The target is a MacB-like periplasmic core domain-containing protein from Gemmatimonadota.

Target sequence: MNLLLIVLALQNPESLAVRFTGMTAVTGYEQAMTDSLLALLPGSARDRIGNVTVTLGRGAPKRLVYCGLDEVGYVVGNITDDGYITLRRVGGGARLYPLFDQQIEGQRVTLFGRNGPVPGVVAVRSTHLTRGRPGGNEAAFTVDNAFVDVGASSRDEVLALGISILTPMSIAKRPHRYGDRLLAAPIAGRRAACAALASAALSKPRVRGTVVVAFTVQSLYADSAGLKTLQNTQGPFADSRLVMVQSKFPDTTVETVALREVDALVADIVRWIGGGQ

Starting minibinder: MTVTVKEIYVDGEGTVRKVMINVKLDDEDEPVEMILFAFDNGDDNLSVVVEIFASSEDGKYLSSDDSKFTISEDDFDNLDDDEYEEIAEEILS

The predicted pose of the binder on its target:
Amino acid sequence: MNLLLIVLALQNPESLAVRFTGMTAVTGYEQAMTDSLLALLPGSARDRIGNVTVTLGRGAPKRLVYCGLDEVGYVVGNITDDGYITLRRVGGGARLYPLFDQQIEGQRVTLFGRNGPVPGVVAVRSTHLTRGRPGGNEAAFTVDNAFVDVGASSRDEVLALGISILTPMSIAKRPHRYGDRLLAAPIAGRRAACAALASAALSKPRVRGTVVVAFTVQSLYADSAGLKTLQNTQGPFADSRLVMVQSKFPDTTVETVALREVDALVADIVRWIGGGQ
Amino acid sequence: MTVTVKEIYVDGEGTVRKVMINVKLDDEDEPVEMILFAFDNGDDNLSVVVEIFASSEDGKYLSSDDSKFTISEDDFDNLDDDEYEEIAEEILS
Repeated sequence: MNLLLIVLALQNPESLAVRFTGMTAVTGYEQAMTDSLLALLPGSARDRIGNVTVTLGRGAPKRLVYCGLDEVGYVVGNITDDGYITLRRVGGGARLYPLFDQQIEGQRVTLFGRNGPVPGVVAVRSTHLTRGRPGGNEAAFTVDNAFVDVGASSRDEVLALGISILTPMSIAKRPHRYGDRLLAAPIAGRRAACAALASAALSKPRVRGTVVVAFTVQSLYADSAGLKTLQNTQGPFADSRLVMVQSKFPDTTVETVALREVDALVADIVRWIGGGQ
Repeated sequence: MTVTVKEIYVDGEGTVRKVMINVKLDDEDEPVEMILFAFDNGDDNLSVVVEIFASSEDGKYLSSDDSKFTISEDDFDNLDDDEYEEIAEEILS
């Protein structure tokens, strides 16, 4: 199979949606995912803040179509002498969703250390030997009470795995297909929106004027830092469109999208790039 | 209010600089932790967004949206402990 045929096979919206829902991009730590996008998208570039862009067409009008990559996640807050890891949630808005952190209780996680991804688990409550939670055995799970085990027995062993203070972590991404073309995964809506946008760009659509296709980073910080940087460095834009897809169970580990809605979204983006409504 | 910086952790890898600062407040027994995320704006300045993590559940210092500032790349990369203390004091005031 030649390279062109391989690229066309990878343009399938379902394949990209499954692929992207398997990826982690904790806000401020998107580089592994943007590396993958640079490899996927011919003619793409990454700016200084980390946005990935592809410029299509030429001339006026200049328009922007974009999706956000980043997600709420965690960073290492402390490493105990016996090799457990404590967490800090990053991404600002997750505080307004008081049950959000319960999604990681007893779950498989991935830490993104200097030497690559390290699998781990969030320890479940034990009645006697995992003390360290405020409020003792009767307290509900909180991120402040969480301990992550990576199989290390000391701080030095954790450090040897490439994990340190500020190392990012997310729930281990395991996209799950069910029902009639449903895809469940954490943040499936944002990932599917980006998959639809990537699929549209890879289809080599007809372009009216210039269209900047962008995969933005750090959207969870004040004023969407990634988007703001893009507007300052590549703007002004005559029109801008945020790509979104409707999801069920948002902000849960089982957030779900219908793949037929992703297919429809690809067609709609292609039409918009071509000058349609 | 007087702020004493106890620990500083720096991670300068990648395109976003990250600094965790652990501080002691004179009138609080519990430490306050903050993370500075410094982003390149494309103009030799960094935009710094601050995430504040209180050790207590009262949450009185937890705000990332209102705690931001701009600093030159060179000035940020050369901050010393006293300058980190001044930054932390300004953020928490």

Everything said here about structures and binding is computed, not measured.

The K18I, D40S, E51R variant is predicted to bind the target far worse than the starting design, our baseline. In that baseline, binder K18 on strand 2 lies against target Y29, loop residue D40 forms a salt bridge with target R48, and E51 on strand 4 grazes target G91 and Y221. The variant cannot be placed reliably. Removing an acid that pairs with arginine is a plausible cost, but the three mutations can't be separated.

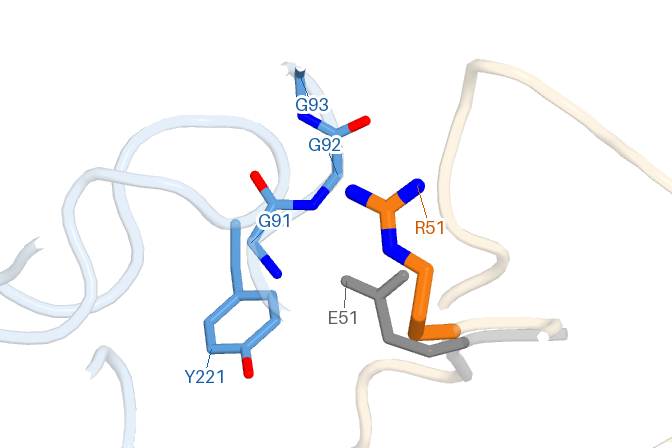
E51R near target G91, G92, G93 and Y221, with the variant overlaid on the earlier pose (old side chain gray, new orange, target residues blue). Dashes in these pictures mark polar contacts in a single prediction; only those that persist from model to model count as bonds in the text.

E33K, F39V and L62M, applied together, yield a looser predicted binder, again with an uncertain pose. On strand 3, E33K puts a positive charge where an acid paired with target R88, and F39V shrinks a ring that rested against target I49, Q218 and Y221. Either could hurt, while loop residue L62 had no lasting contact to lose.

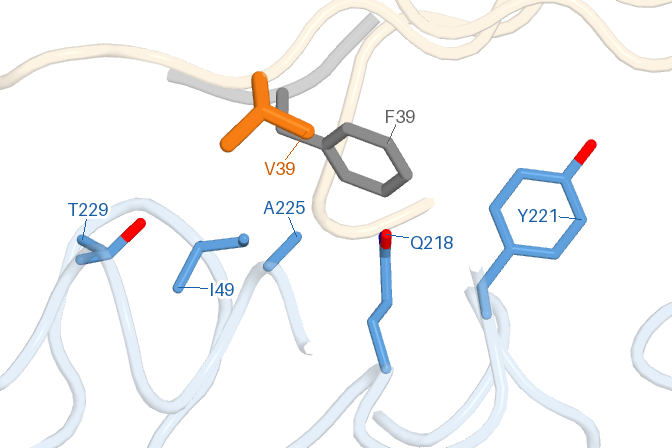
F39V with target I49, Q218, Y221, A225 and T229.

Predicted binding strength for the K18A variant is far higher than for the baseline. Alanine gives up the lysine's contact with target Y29 and only brushes target L166, but the binder shifts. On strand 1, K6 now hydrogen bonds to the backbone of target G77, and E7 settles against target I165 and L166. Binder Y9 leaves target I165, and D44 and E73 lose salt bridges to target R48. The long lysine probably obstructed a better seating. K18A joins the baseline.

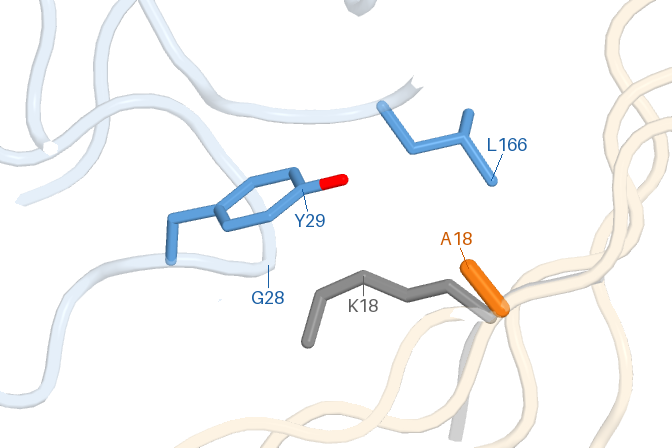
K18A with target G28, Y29 and L166.

In the E7F, A18I, V49S variant, the modelled hold on the target is much weaker, and no dependable pose emerges. These mutations put a bulky ring where E7 met target I165 and L166, refill the space at position 18, and make V49 on strand 4 polar where it touched target Y221. Crowding at 18 would fit the alanine result, though it isn't isolated here.

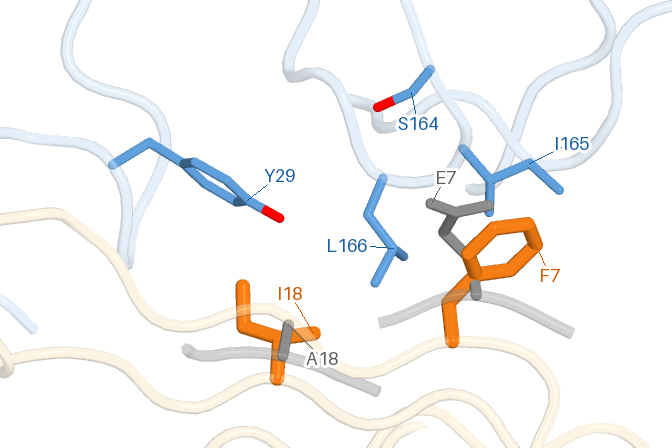
E7F and A18I with target Y29, S164, I165 and L166.

With D11M, E33D and F37H, the target is expected to be held more tightly. On strand 1, D11 only skimmed target Q31, whereas methionine lies against both Q31 and target R114. D33 keeps the salt bridge to target R88 and also nestles against it. H37 on strand 3 stays beside target Y29, adds a hydrogen bond to it, and trades target V90 for Y221. Elsewhere, binder Y9 reaches target T167, and T15 meets target R48 and G50. The credit can't be divided, and all three mutations enter the baseline.

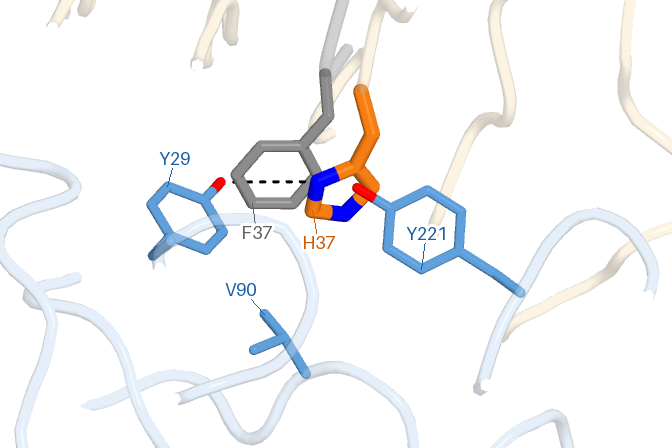
F37H with target Y29, V90 and Y221.

The M11N variant is predicted to bind far worse. Asparagine hardly reaches target Q31 and loses R114, while neighbouring binder V10 loses its backbone hydrogen bond to that arginine. The binder's Y9 and T15 also let go of target T167 and G50. This suggests that methionine's long, greasy side chain, lying along the stems of two polar residues, steadies this end of strand 1.

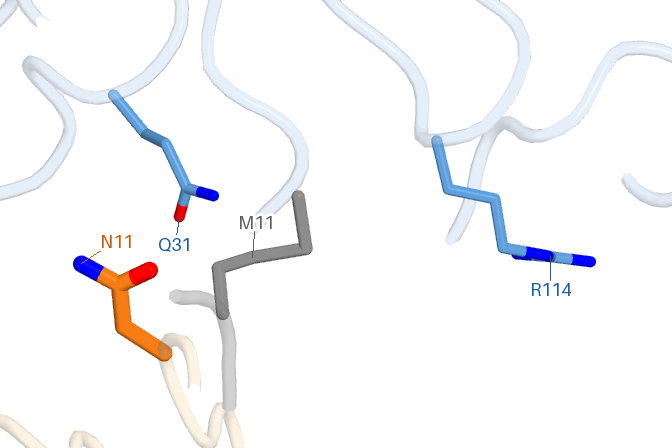
M11N with target Q31 and R114.

K6Y, Y9H and F53Q together yield a much looser binder in the model. Y6 loses the lysine's contacts with target G77 and I165. H9 touches only target I165, where tyrosine spanned Y29, L166 and T167. On strand 4, Q53 stays against target R88 and adds a hydrogen bond to the backbone of target R89. That gain may be outweighed by losses along strand 1, where E7 and V10 also come away.

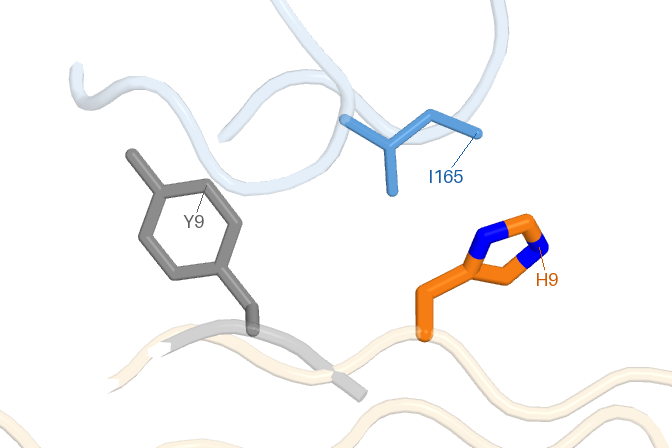
Y9H near target I165, with the old binder overlaid on the new pose.

Computed binding strength for the V16A, D40R, D65S variant is far below the baseline. V16 on strand 2 covered target G28 and Y29, but alanine only grazes G28. R40 hydrogen bonds to the backbone of target R48, yet replaces a salt bridge with neighbouring positive charges. Loop residue 65 loses a faint touch on target Y221 and A222, and the pose moves. Lost packing and repulsion are both reasonable suspects.

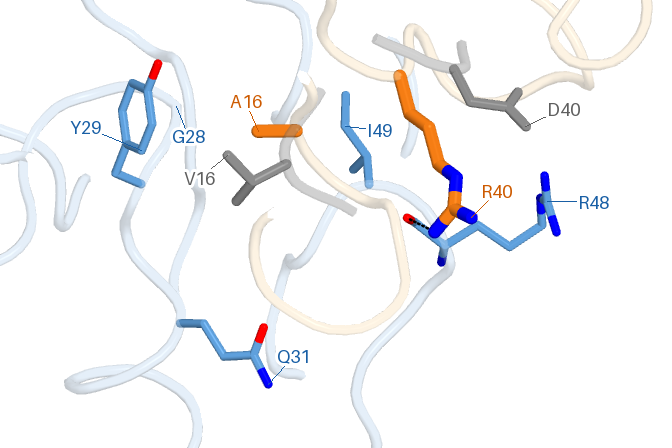
D40R and V16A with target G28, Y29, Q31, R48 and I49.

In the V10D, V19L, F39Y variant, the predicted grip is much weaker. Y39 keeps phenylalanine's contacts with target I49, A222 and A225, and L19 on strand 2 remains marginal at target L166. The clearest local change is that D10 lacks valine's backbone hydrogen bond to target R114. Aspartate is a poor strand former and may unsettle strand 1, where K6 also loses its bond to target G77.

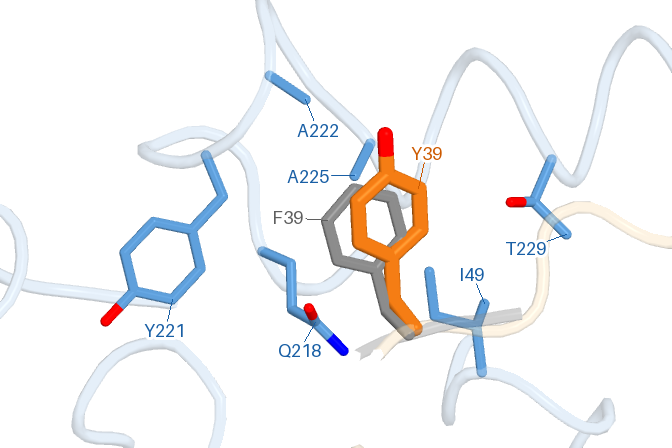
F39Y with target I49, Q218, Y221, A222, A225 and T229.

With M20D, the target is expected to be held far more weakly. M20 on strand 2 sits against target G77, I165 and L166, and without it the model finds no convincing arrangement. Aspartate is probably too short to fill this nonpolar patch, and burying its charge there would be costly.

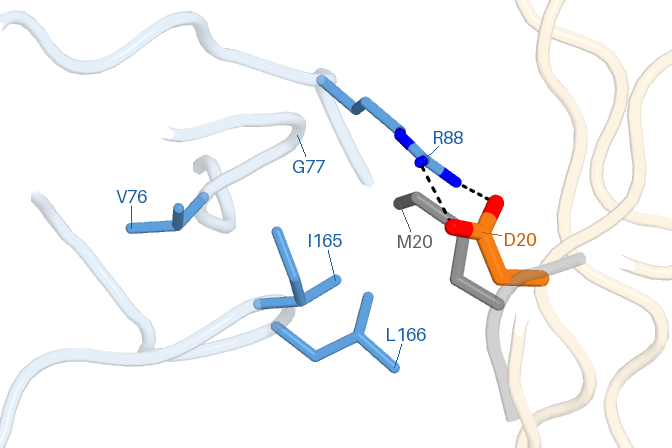
M20D with target V76, G77, R88, I165 and L166.

The F53L variant is predicted to bind much worse. F53 rests against target R88, and with leucine the pose becomes uncertain. A flat aromatic face can pair favorably with arginine, so greasiness alone may not be enough here.

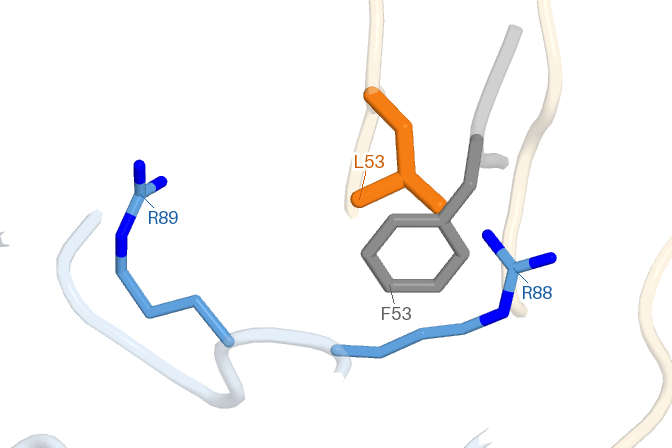
F53L with target R88 and R89.

K6N, F53W and E73R yield a far looser predicted binder. W53 covers both target R88 and R89, but N6 loses target G77 and I165. On helix 1, E73 has regained its salt bridge to target R48 in the baseline, and R73 puts a like charge there instead. The pose shifts as well. With those accompanying changes, this says little about tryptophan itself.

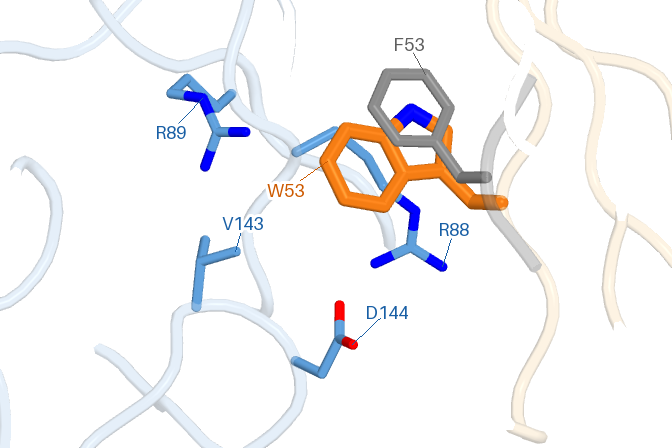
F53W with target R88, R89, V143 and D144.

Modelled binding strength for the E7D variant is much lower than for the baseline. The charge is the same, but the side chain is a methylene shorter and no longer meets target I165 and L166. Binder Y9, V10 and M11 lose contacts too, despite new bonds from binder D40 and K68 to target I49 and D223. Glutamate's length, and perhaps its better fit in a strand, seems to be what counts.

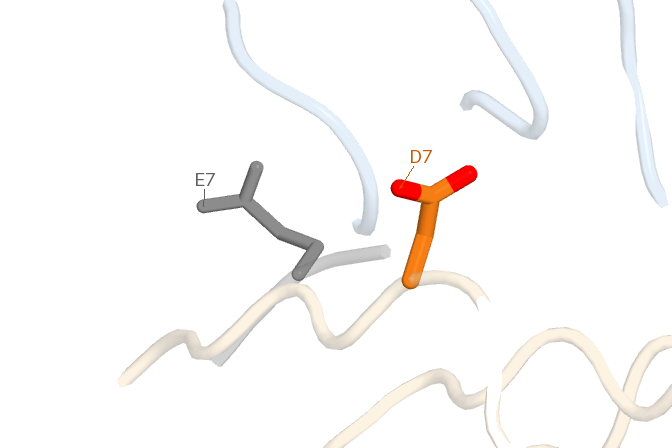
E7D with the old binder overlaid on the new pose, and no target residue near enough to draw.

In the Y9F, G12K, G42A variant, the computed hold is far weaker. F9, like histidine earlier, touches target I165 in place of Y29, L166 and T167, and binder K6 and E7 lose contacts. In the loops, K12 drops a faint touch on target Q31, while A42 skims target T229 and T233 as glycine did. Tyrosine's hydroxyl may matter, but so may the backbone freedom of the glycines.

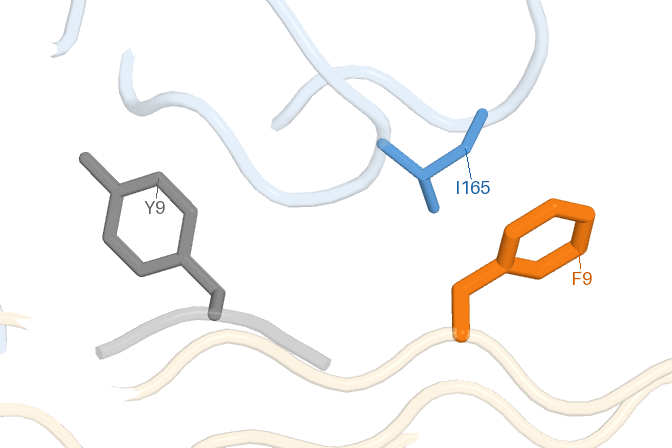
Y9F near target I165, with the old binder overlaid on the new pose.

With S63N, the target is expected to be held about equally tightly. This loop position loses its contact with target G93, and binder Y61 stops leaning on target R89. Those contacts appear to contribute little, and the baseline keeps serine.

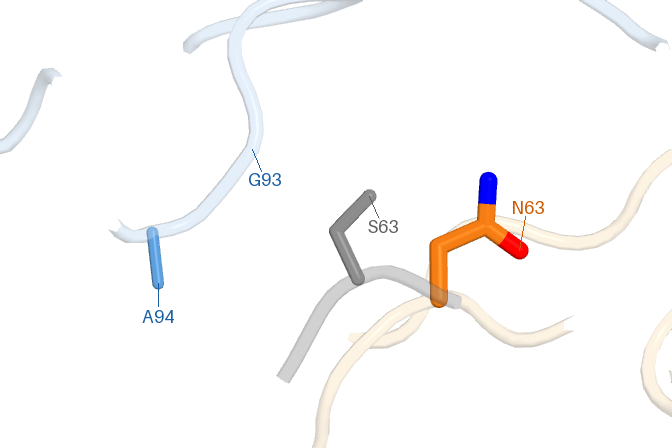
S63N with target G93 and A94.

The H37T, F39H, D40Q variant is predicted to bind far worse. T37 loses the hydrogen bond to target Y29 and scarcely reaches Y29 or Y221. H39 stays against target I49 and A225 and hydrogen bonds to target Q218. Q40 gains a backbone hydrogen bond with target T229 but gives up the salt bridge to R48. The new polar contacts apparently don't repay the losses, which extend to binder Y9, V10 and T15.

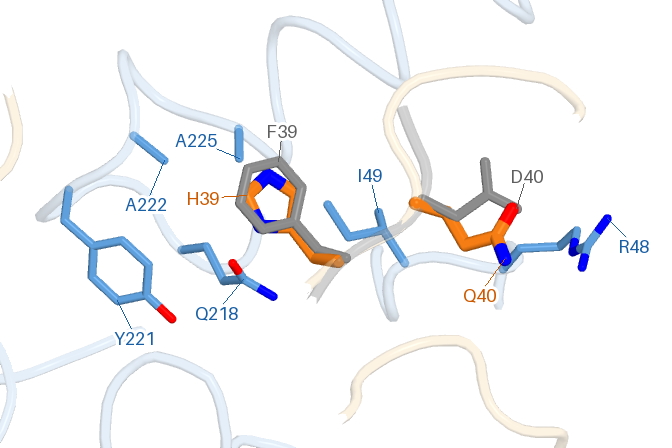
F39H and D40Q with target R48, I49, Q218, Y221, A222 and A225.

The best design overall carries D11M, K18A, E33D and F37H. It is predicted to bind far better than the start, with a confidently modelled interface.

Final sequence: MTVTVKEIYVMGEGTVRAVMINVKLDDEDEPVDMILHAFDNGDDNLSVVVEIFASSEDGKYLSSDDSKFTISEDDFDNLDDDEYEEIAEEILS

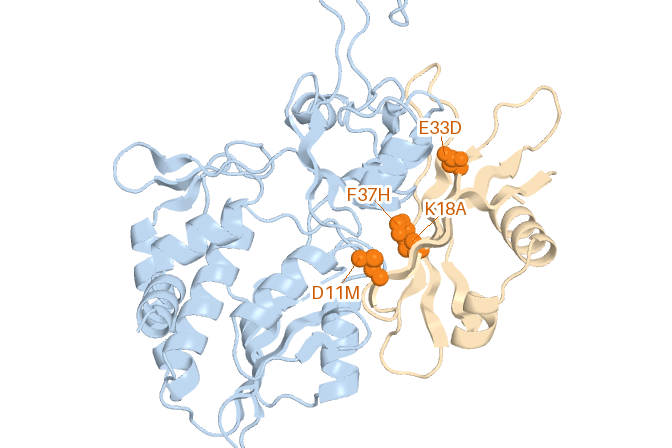
The final complex, with the target pale blue, the binder pale orange and the mutated side chains as orange spheres.

The predictions favor a binder whose sheet sits closely against target Y29 and the I165/L166 patch. Single mutations give the firmest guidance. Keep binder position 18 small, use methionine at 20 for the nonpolar patch and at 11 for target Q31 and R114, keep glutamate's reach at 7, and present phenylalanine at 53 to target R88.

With less certainty, since these were only changed in combination, the predictions favor lysine at binder position 6 for the target G77 backbone, tyrosine at 9, valines at 10 and 16, histidine at 37 for target Y29, and phenylalanine at 39 against target I49, A222 and A225. They also favor acids at 33 for target R88, and at 40 and 73 for target R48.

Avoid bulk at 18, short polar side chains at 7, 11 and 20, and probably positive charges opposite R48 and R88. Loop position 63 looks tolerant, but elsewhere even E7D or F53L carries a large predicted cost.